Engineer: The target is a DUF6455 domain-containing protein from Rhodobacterales: MHSLGNPIKHFWLVQDMARSTGVDLAQARRDGRLSPEDWSAMVTRCRGCQWTEGCEHWLDANKQGADAEVPPGCANRAVFDRLRETV

The starting nanobody, numbered sequentially, is: EVQLVESGGGLVQPGGSLRLSCAASGRPVSSNDYGWFRQAPGQEREFVALIEKSSGKTDYSDSAKGRFTISRDNAKNTVYLQMNSLKPEDTGVYFCAAADVGPPLTIYWGQGTQVTVSS

A model of the two together, with the target as the first chain:
């Protein structure tokens, strides 16, 4: 049985991806664009991602950025793209 | 619910060592995944180390590997971060974090403890 990734690690990866792509998760939550259930689903989806090592390398290469395009390998790509559109 | 209190920070010379403690209350320390994060002045909080609740397996950031060790003591309900070969770049506030997967997923944070590495 394939287990989900570590919740501490994937919490951090979701936060870092948001920063790198210019998504303000806190504002999205205040605006009602990201429910608590949506937030939990983002982290759980990231925990099931098959591209974690690639994600980490991408984040390291983009650590100085704040408006990068969401990488196509990110399991949360659709959510991040949606939140970027509705700023 | 879980309350976390960090301690063990301080001023140390480069090459020195410190051991940080994260005293947990509310639940046994083995019931949650734990991690350490740090935040340098003017920078975002970053991942340092984690320990898995069930297996006790650990993982580290690239900057921490080989120098830092996360551990836990179930009897004392405490998580530790042993920091060796400290560098000025390690300066920052260190936070303990515990994850409750829920739903909803909840991250519990301590107040942080200051670590300063300078000559």
């Amino acid at each position: 049985m394939h287990s989900l990734g570590n919740p501490i690690k994937h919490f951090w990866l979701v936060q870092d991806m948001a920063r790198s792509t210019g998504v303000d998760l806190a504002q999205a939550r205040r605006d009602g664009r990201l429910s608590p259930e949506d937030w939990s689903a983002m982290v759980t989806r990231c925990r099931g991602c098959q591209w974690t090592e690639g994600c980490e390398h991408w984040l390291d290469a983009n650590k100085q950025g704040a408006d990068a395009e969401v990488p196509p390998g990110c399991a949360n790509r659709a959510v991040f793209d949606r939140l970027r559109e509705t700023v | 619910e879980v309350q976390l209190v960090e301690s063990g920070g301080g001023l140390v010379q480069p090459g020195g060592s410190l051991r940080l403690s994260c005293a947990a209350s509310g639940r046994p320390v083995s019931s949650n995944d734990y991690g350490w994060f740090r935040q340098a002045p003017g920078q975002e909080r970053e991942f340092v180390a984690l320990i898995e609740k069930s297996s006790g397996k650990t993982d580290y950031s690239d900057s921490a590997k080989g120098r830092f060790t996360i551990s836990r003591d179930n009897a004392k309900n405490t998580v530790y971060l042993q920091m060796n070969s400290l560098k000025p770049e390690d300066t920052g506030v260190y936070f303990c974090a515990a994850a409750d997967v829920g739903p909803p997923l909840t991250i519990y944070w301590g107040q942080g403890t200051q670590v300063t590495v300078s000559s």

Analyst: Every structure and every shift in binding here is a prediction, not a measurement.

Engineer: The first step is L105F in the binder's CDR3. Leu105 touches target Val43 and makes a backbone hydrogen bond to Ser40. What happens?

Analyst: The variant is predicted to bind more tightly and becomes the best design so far. Phe105 lies against target Pro7, Phe11, Trp39, Ser40 and Val43, and adds a backbone hydrogen bond to Trp39. The ring probably fills a largely hydrophobic patch that leucine only partly covers.

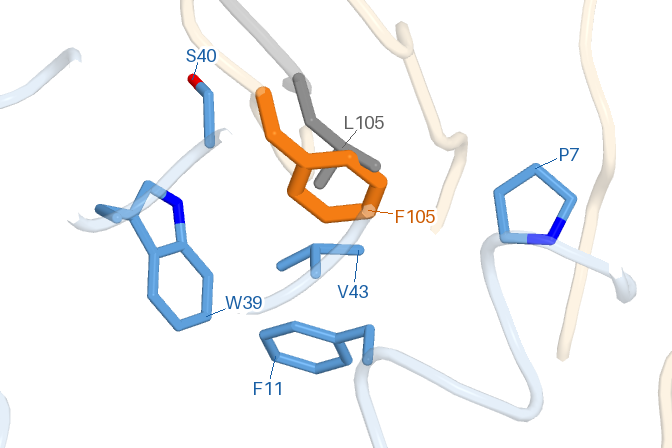
L105F, with the old side chain gray, the new one orange, and target Pro7, Phe11, Trp39, Ser40 and Val43 blue. Throughout, dashed lines are the polar contacts of just the one model drawn; the text goes by what most predictions agree on, which may be fewer bonds.

Engineer: What about F105Y, adding a hydroxyl to the ring in that patch?

Analyst: It underperforms badly in silico, so Phe105 stays. Tyrosine hydrogen-bonds to target Arg47 but loses Phe11, Trp39 and the backbone hydrogen bonds. Satisfying the hydroxyl may draw the ring out of position.

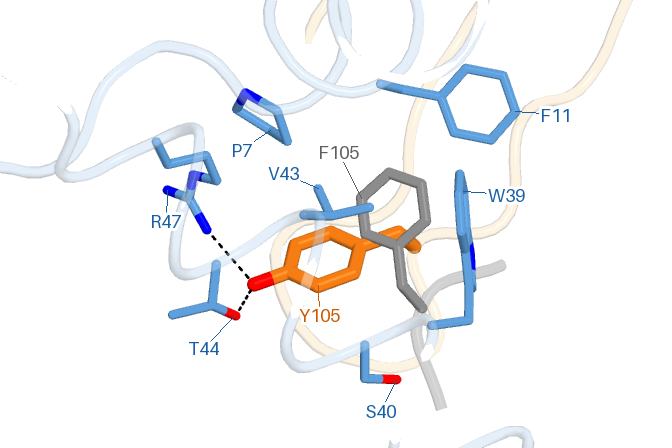
F105Y beside target Pro7, Phe11, Trp39, Ser40, Val43 and Arg47.

Engineer: Next is G35M+V101E. Gly35 in CDR1 grazes target Ile8, while Val101 in CDR3 rests against target Pro7.

Analyst: That pair is far less likely to bind, by the model, and is dropped. No reliable complex emerges. Methionine could crowd the interface, or glutamate could put charge against a nonpolar surface; this step cannot separate them.

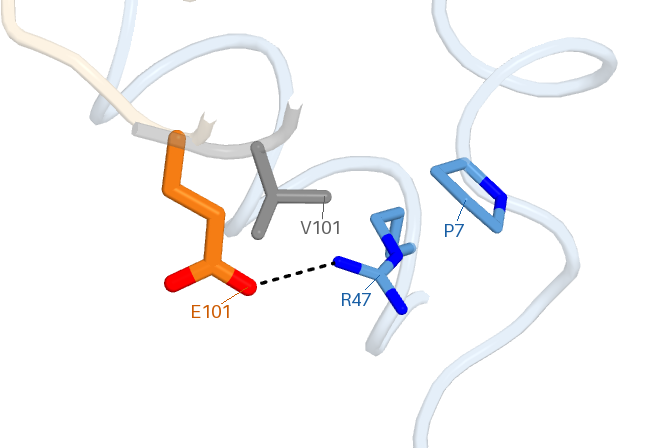
V101E with target Pro7 and Arg47.

Engineer: Ile107 in CDR3 contacts target Phe11. How does I107L fare?

Analyst: It is a poorer predicted binder and is not kept. Leucine still reaches Phe11, but binder Phe37 and Trp109 lose that residue, and binder Glu46 loses target Trp12. The different branching may disturb how the framework sits.

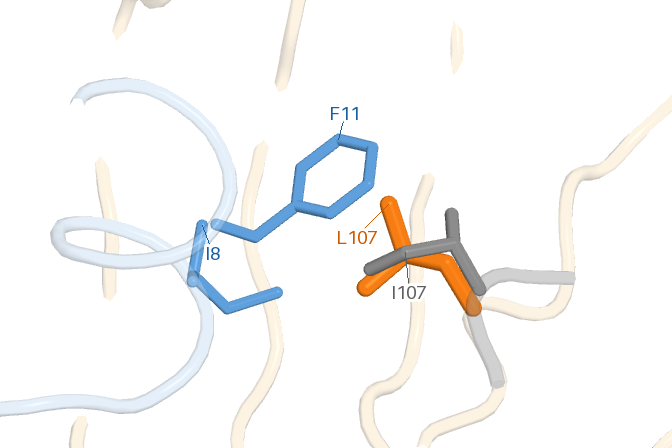
I107L next to target Ile8 and Phe11.

Engineer: And G35F alone, where glycine just brushes target Ile8?

Analyst: The change is predicted to be very harmful, with no dependable placement of the binder. Gly35 remains. Both bulky replacements appear in designs with this problem, which suggests there is little room here.

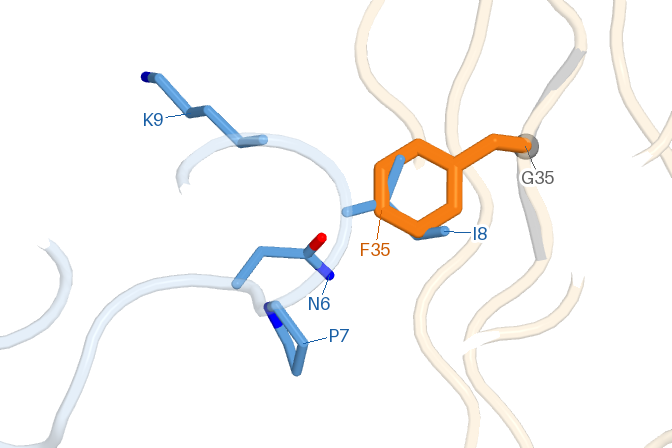
G35F laid onto the earlier design's pose, with target Asn6, Pro7, Ile8 and Lys9.

Engineer: Ala99 in CDR3 also sits against target Ile8. What does A99M do?

Analyst: It is predicted to bind much more weakly, so alanine is retained. The bound arrangement is too uncertain to describe, but methionine plausibly overfills a space suited to a methyl group.

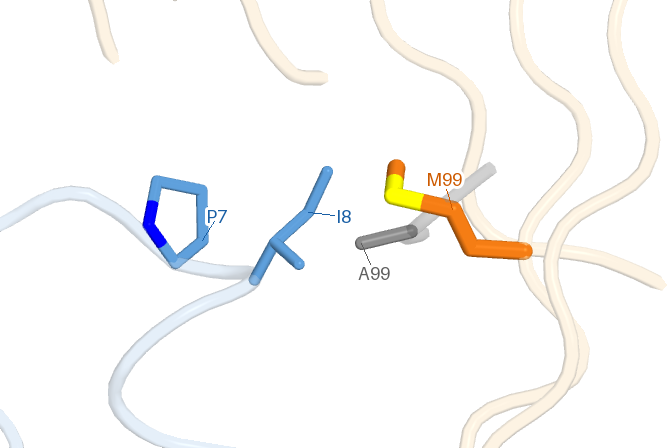
A99M near target Pro7 and Ile8.

Engineer: Now P104R+F105W. Pro104 in CDR3 skims target Pro36 and Ser40, and Phe105 occupies the patch around target Phe11 and Trp39.

Analyst: This is a far poorer predicted binder, and neither change survives. There is no trustworthy complex to inspect. Tryptophan may be too large for the patch, though arginine could also be responsible.

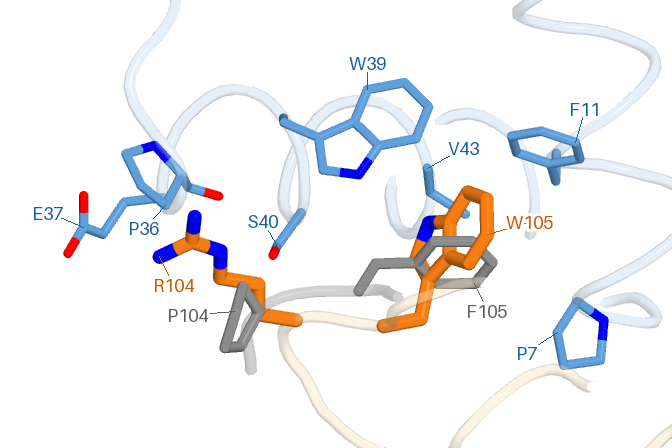
P104R+F105W laid onto the earlier design's pose, with target Phe11, Pro36, Glu37, Trp39 and Ser40.

Engineer: What if that lightly touching proline changes on its own, as P104I?

Analyst: That outperforms in silico and is now the best design so far. Ile104 meets target Pro36 and Glu37, probably extending the packing along that helix with its branched hydrocarbon side chain.

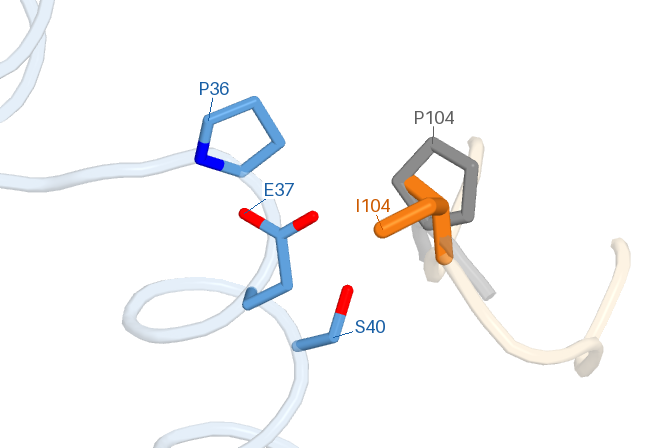
P104I alongside target Pro36, Glu37 and Ser40.

Engineer: How about I107T, replacing the isoleucine against target Phe11 with something smaller and more polar?

Analyst: It is predicted to be harmless but brings no gain, so Ile107 stays. Threonine keeps the Phe11 contact; binder Arg45 picks up target Trp12, while binder Phe47 loses Ile8. Threonine branches at the beta carbon like isoleucine, perhaps explaining why it is tolerated better than leucine.

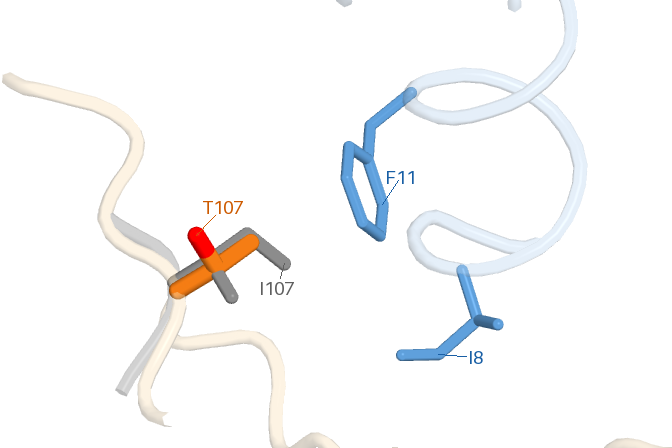
I107T with target Ile8 and Phe11.

Engineer: Then Y34M+F105L. Tyr34 in CDR1 has only marginal contact with target Ile8, whereas Phe105 spans the hydrophobic patch.

Analyst: The pair is less likely to bind, by the model, and is set aside. Met34 remains marginal. Leu105 gives up target Pro7, Phe11 and Trp39, although binder Asp59 gains a salt bridge to Lys9 and binder Ala99 reaches Pro7. Given the first step, losing the ring is the likelier cause.

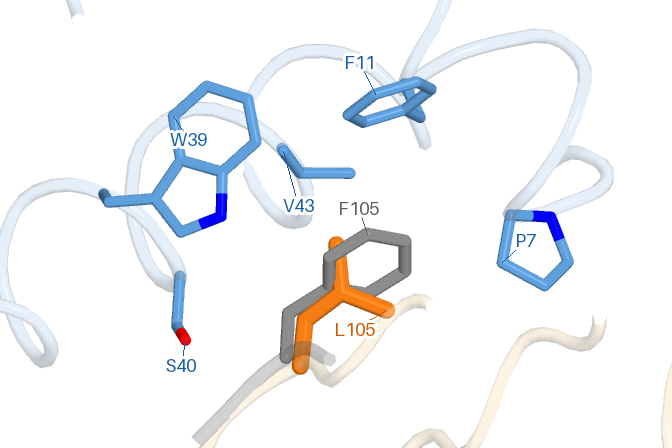
F105L among target Pro7, Phe11, Trp39, Ser40 and Val43.

Engineer: What about D33G+I107L? Asp33 in CDR1 hydrogen-bonds to target Asn6 and touches Pro7; binder Ile107 meets Phe11.

Analyst: Together they are predicted to be very harmful and are discarded. Leu107 holds Phe11, but Gly33 loses the aspartate's contacts and merely grazes target Ile8. Binder Phe47 and Ala99 leave Ile8, and Phe105 loses its hydrogen bond to target Trp39, though the salt bridge to Lys9 forms. Leucine already underperformed alone, and removing Asp33 probably adds to the cost.

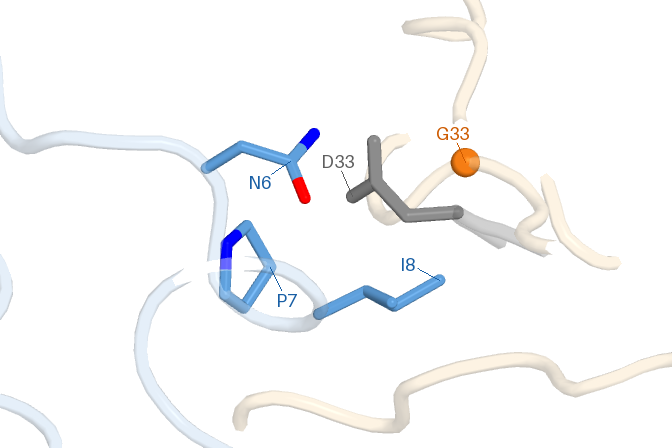
D33G beside target Asn6, Pro7 and Ile8.

Engineer: And E52D+I107M? Glu52 in CDR2 hardly reaches target Asn6, and binder Ile107 lies against Phe11.

Analyst: This is a better predicted binder, and it takes over as the best design so far. Asp52 hydrogen-bonds to Asn6, Met107 touches target Ile8 as well as Phe11, and binder Asp59 pairs with target Lys9. The shorter acid may line up better, and flexible methionine may fit where leucine does not, but neither change can be credited alone.

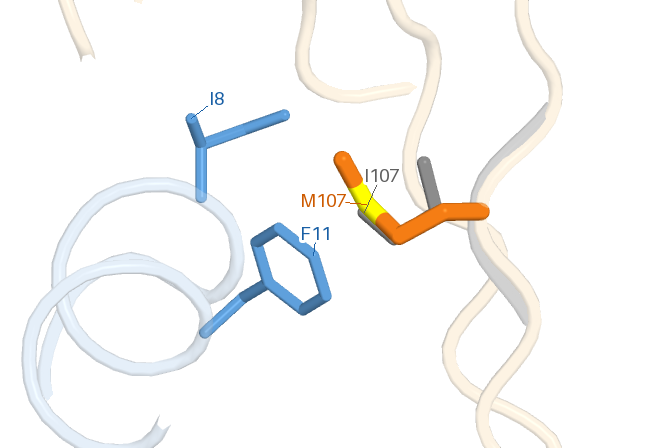
I107M with target Ile8 and Phe11.

Engineer: Pro103 in CDR3 makes only glancing contact with target Ser40. What comes of P103G?

Analyst: Predicted binding is essentially unchanged, so proline stays. Glycine is just as peripheral, suggesting this side chain contributes little.

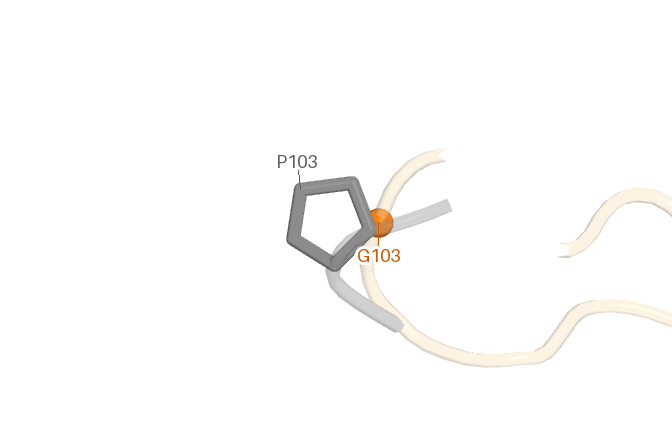
P103G, with no target residue close enough to be drawn.

Engineer: And V101P, where valine leans on target Pro7?

Analyst: It performs about equally in silico and is not adopted. Pro101 keeps that contact, and binder Ala99 also reaches Pro7. Either compact nonpolar residue seems adequate.

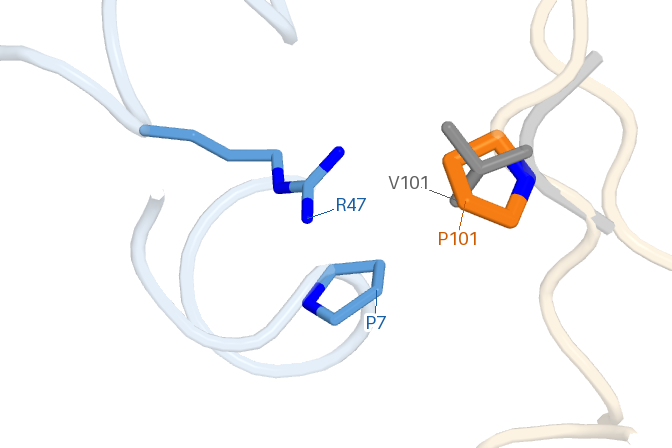
V101P near target Pro7 and Arg47.

Engineer: What about V101P+P103G together, changing the residues by target Pro7 and Ser40?

Analyst: The combination is about as likely to bind, by the model, so the best design so far stands. Pro101 still meets Pro7 and Gly103 still skims Ser40, with no sign that the changes cooperate.

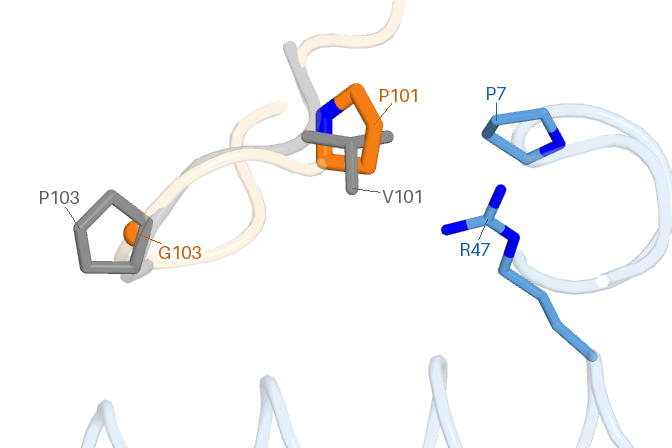
V101P+P103G with target Pro7 and Arg47.

Engineer: How does D33F+A98G fare? Asp33 engages target Asn6 and Pro7, while Ala98 in CDR3 only brushes target Ile8.

Analyst: It is predicted to bind far more weakly and is rejected. Phe33 contacts Pro7 and Ile8, and Gly98 stays marginal. However, binder Asp52 and Phe105 lose their hydrogen bonds to target Asn6 and Trp39. Nonpolar contact apparently cannot replace the polar ones, though glycine might also loosen the loop.

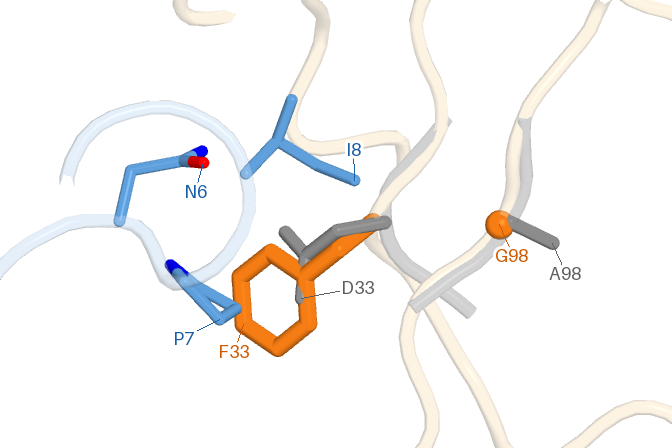
D33F+A98G beside target Asn6, Pro7 and Ile8.

Engineer: Which design is best overall?

Analyst: The one carrying E52D+P104I+L105F+I107M, a far better predicted binder than the start, with a confidently modelled interface: EVQLVESGGGLVQPGGSLRLSCAASGRPVSSNDYGWFRQAPGQEREFVALIDKSSGKTDYSDSAKGRFTISRDNAKNTVYLQMNSLKPEDTGVYFCAAADVGPIFTMYWGQGTQVTVSS

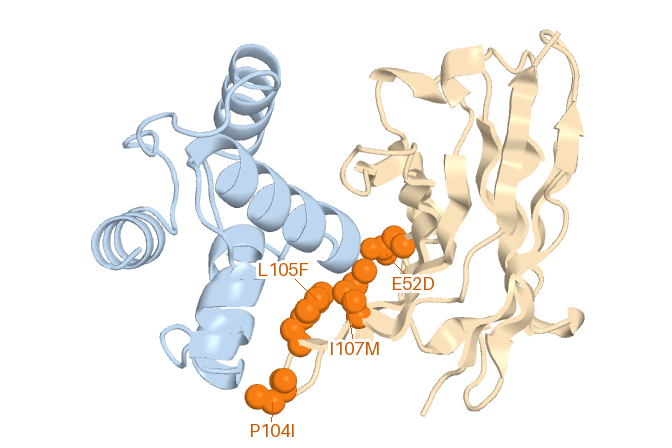
The whole final complex, with the target pale blue, the binder pale orange and side chains that differ from the start as orange spheres.

Engineer: So what does this target want from a binder?

Analyst: The predictions favor a hydrophobic center with polar partners beside it. On the binder, that means phenylalanine at 105 for the patch around target Phe11 and Trp39, and isoleucine at 104 for target Pro36 and Glu37. Framework Phe37, Phe47 and Trp109 together cover target Ile8, Phe11 and Trp12. Aspartates at binder 33 and 52 hydrogen-bond to target Asn6, and binder Asp59 pairs with Lys9, though that bridge also appears in poorer predicted binders. Methionine suits 107, but its support, like that for Asp52, comes only from the pair.

They also favor keeping binder 35 and 99 small and 101 compact and nonpolar, while 103 accepts proline or glycine. They disfavor tyrosine or leucine at 105 and leucine at 107 and, on the weaker evidence of combined changes, tryptophan at 105 and the loss of Asp33.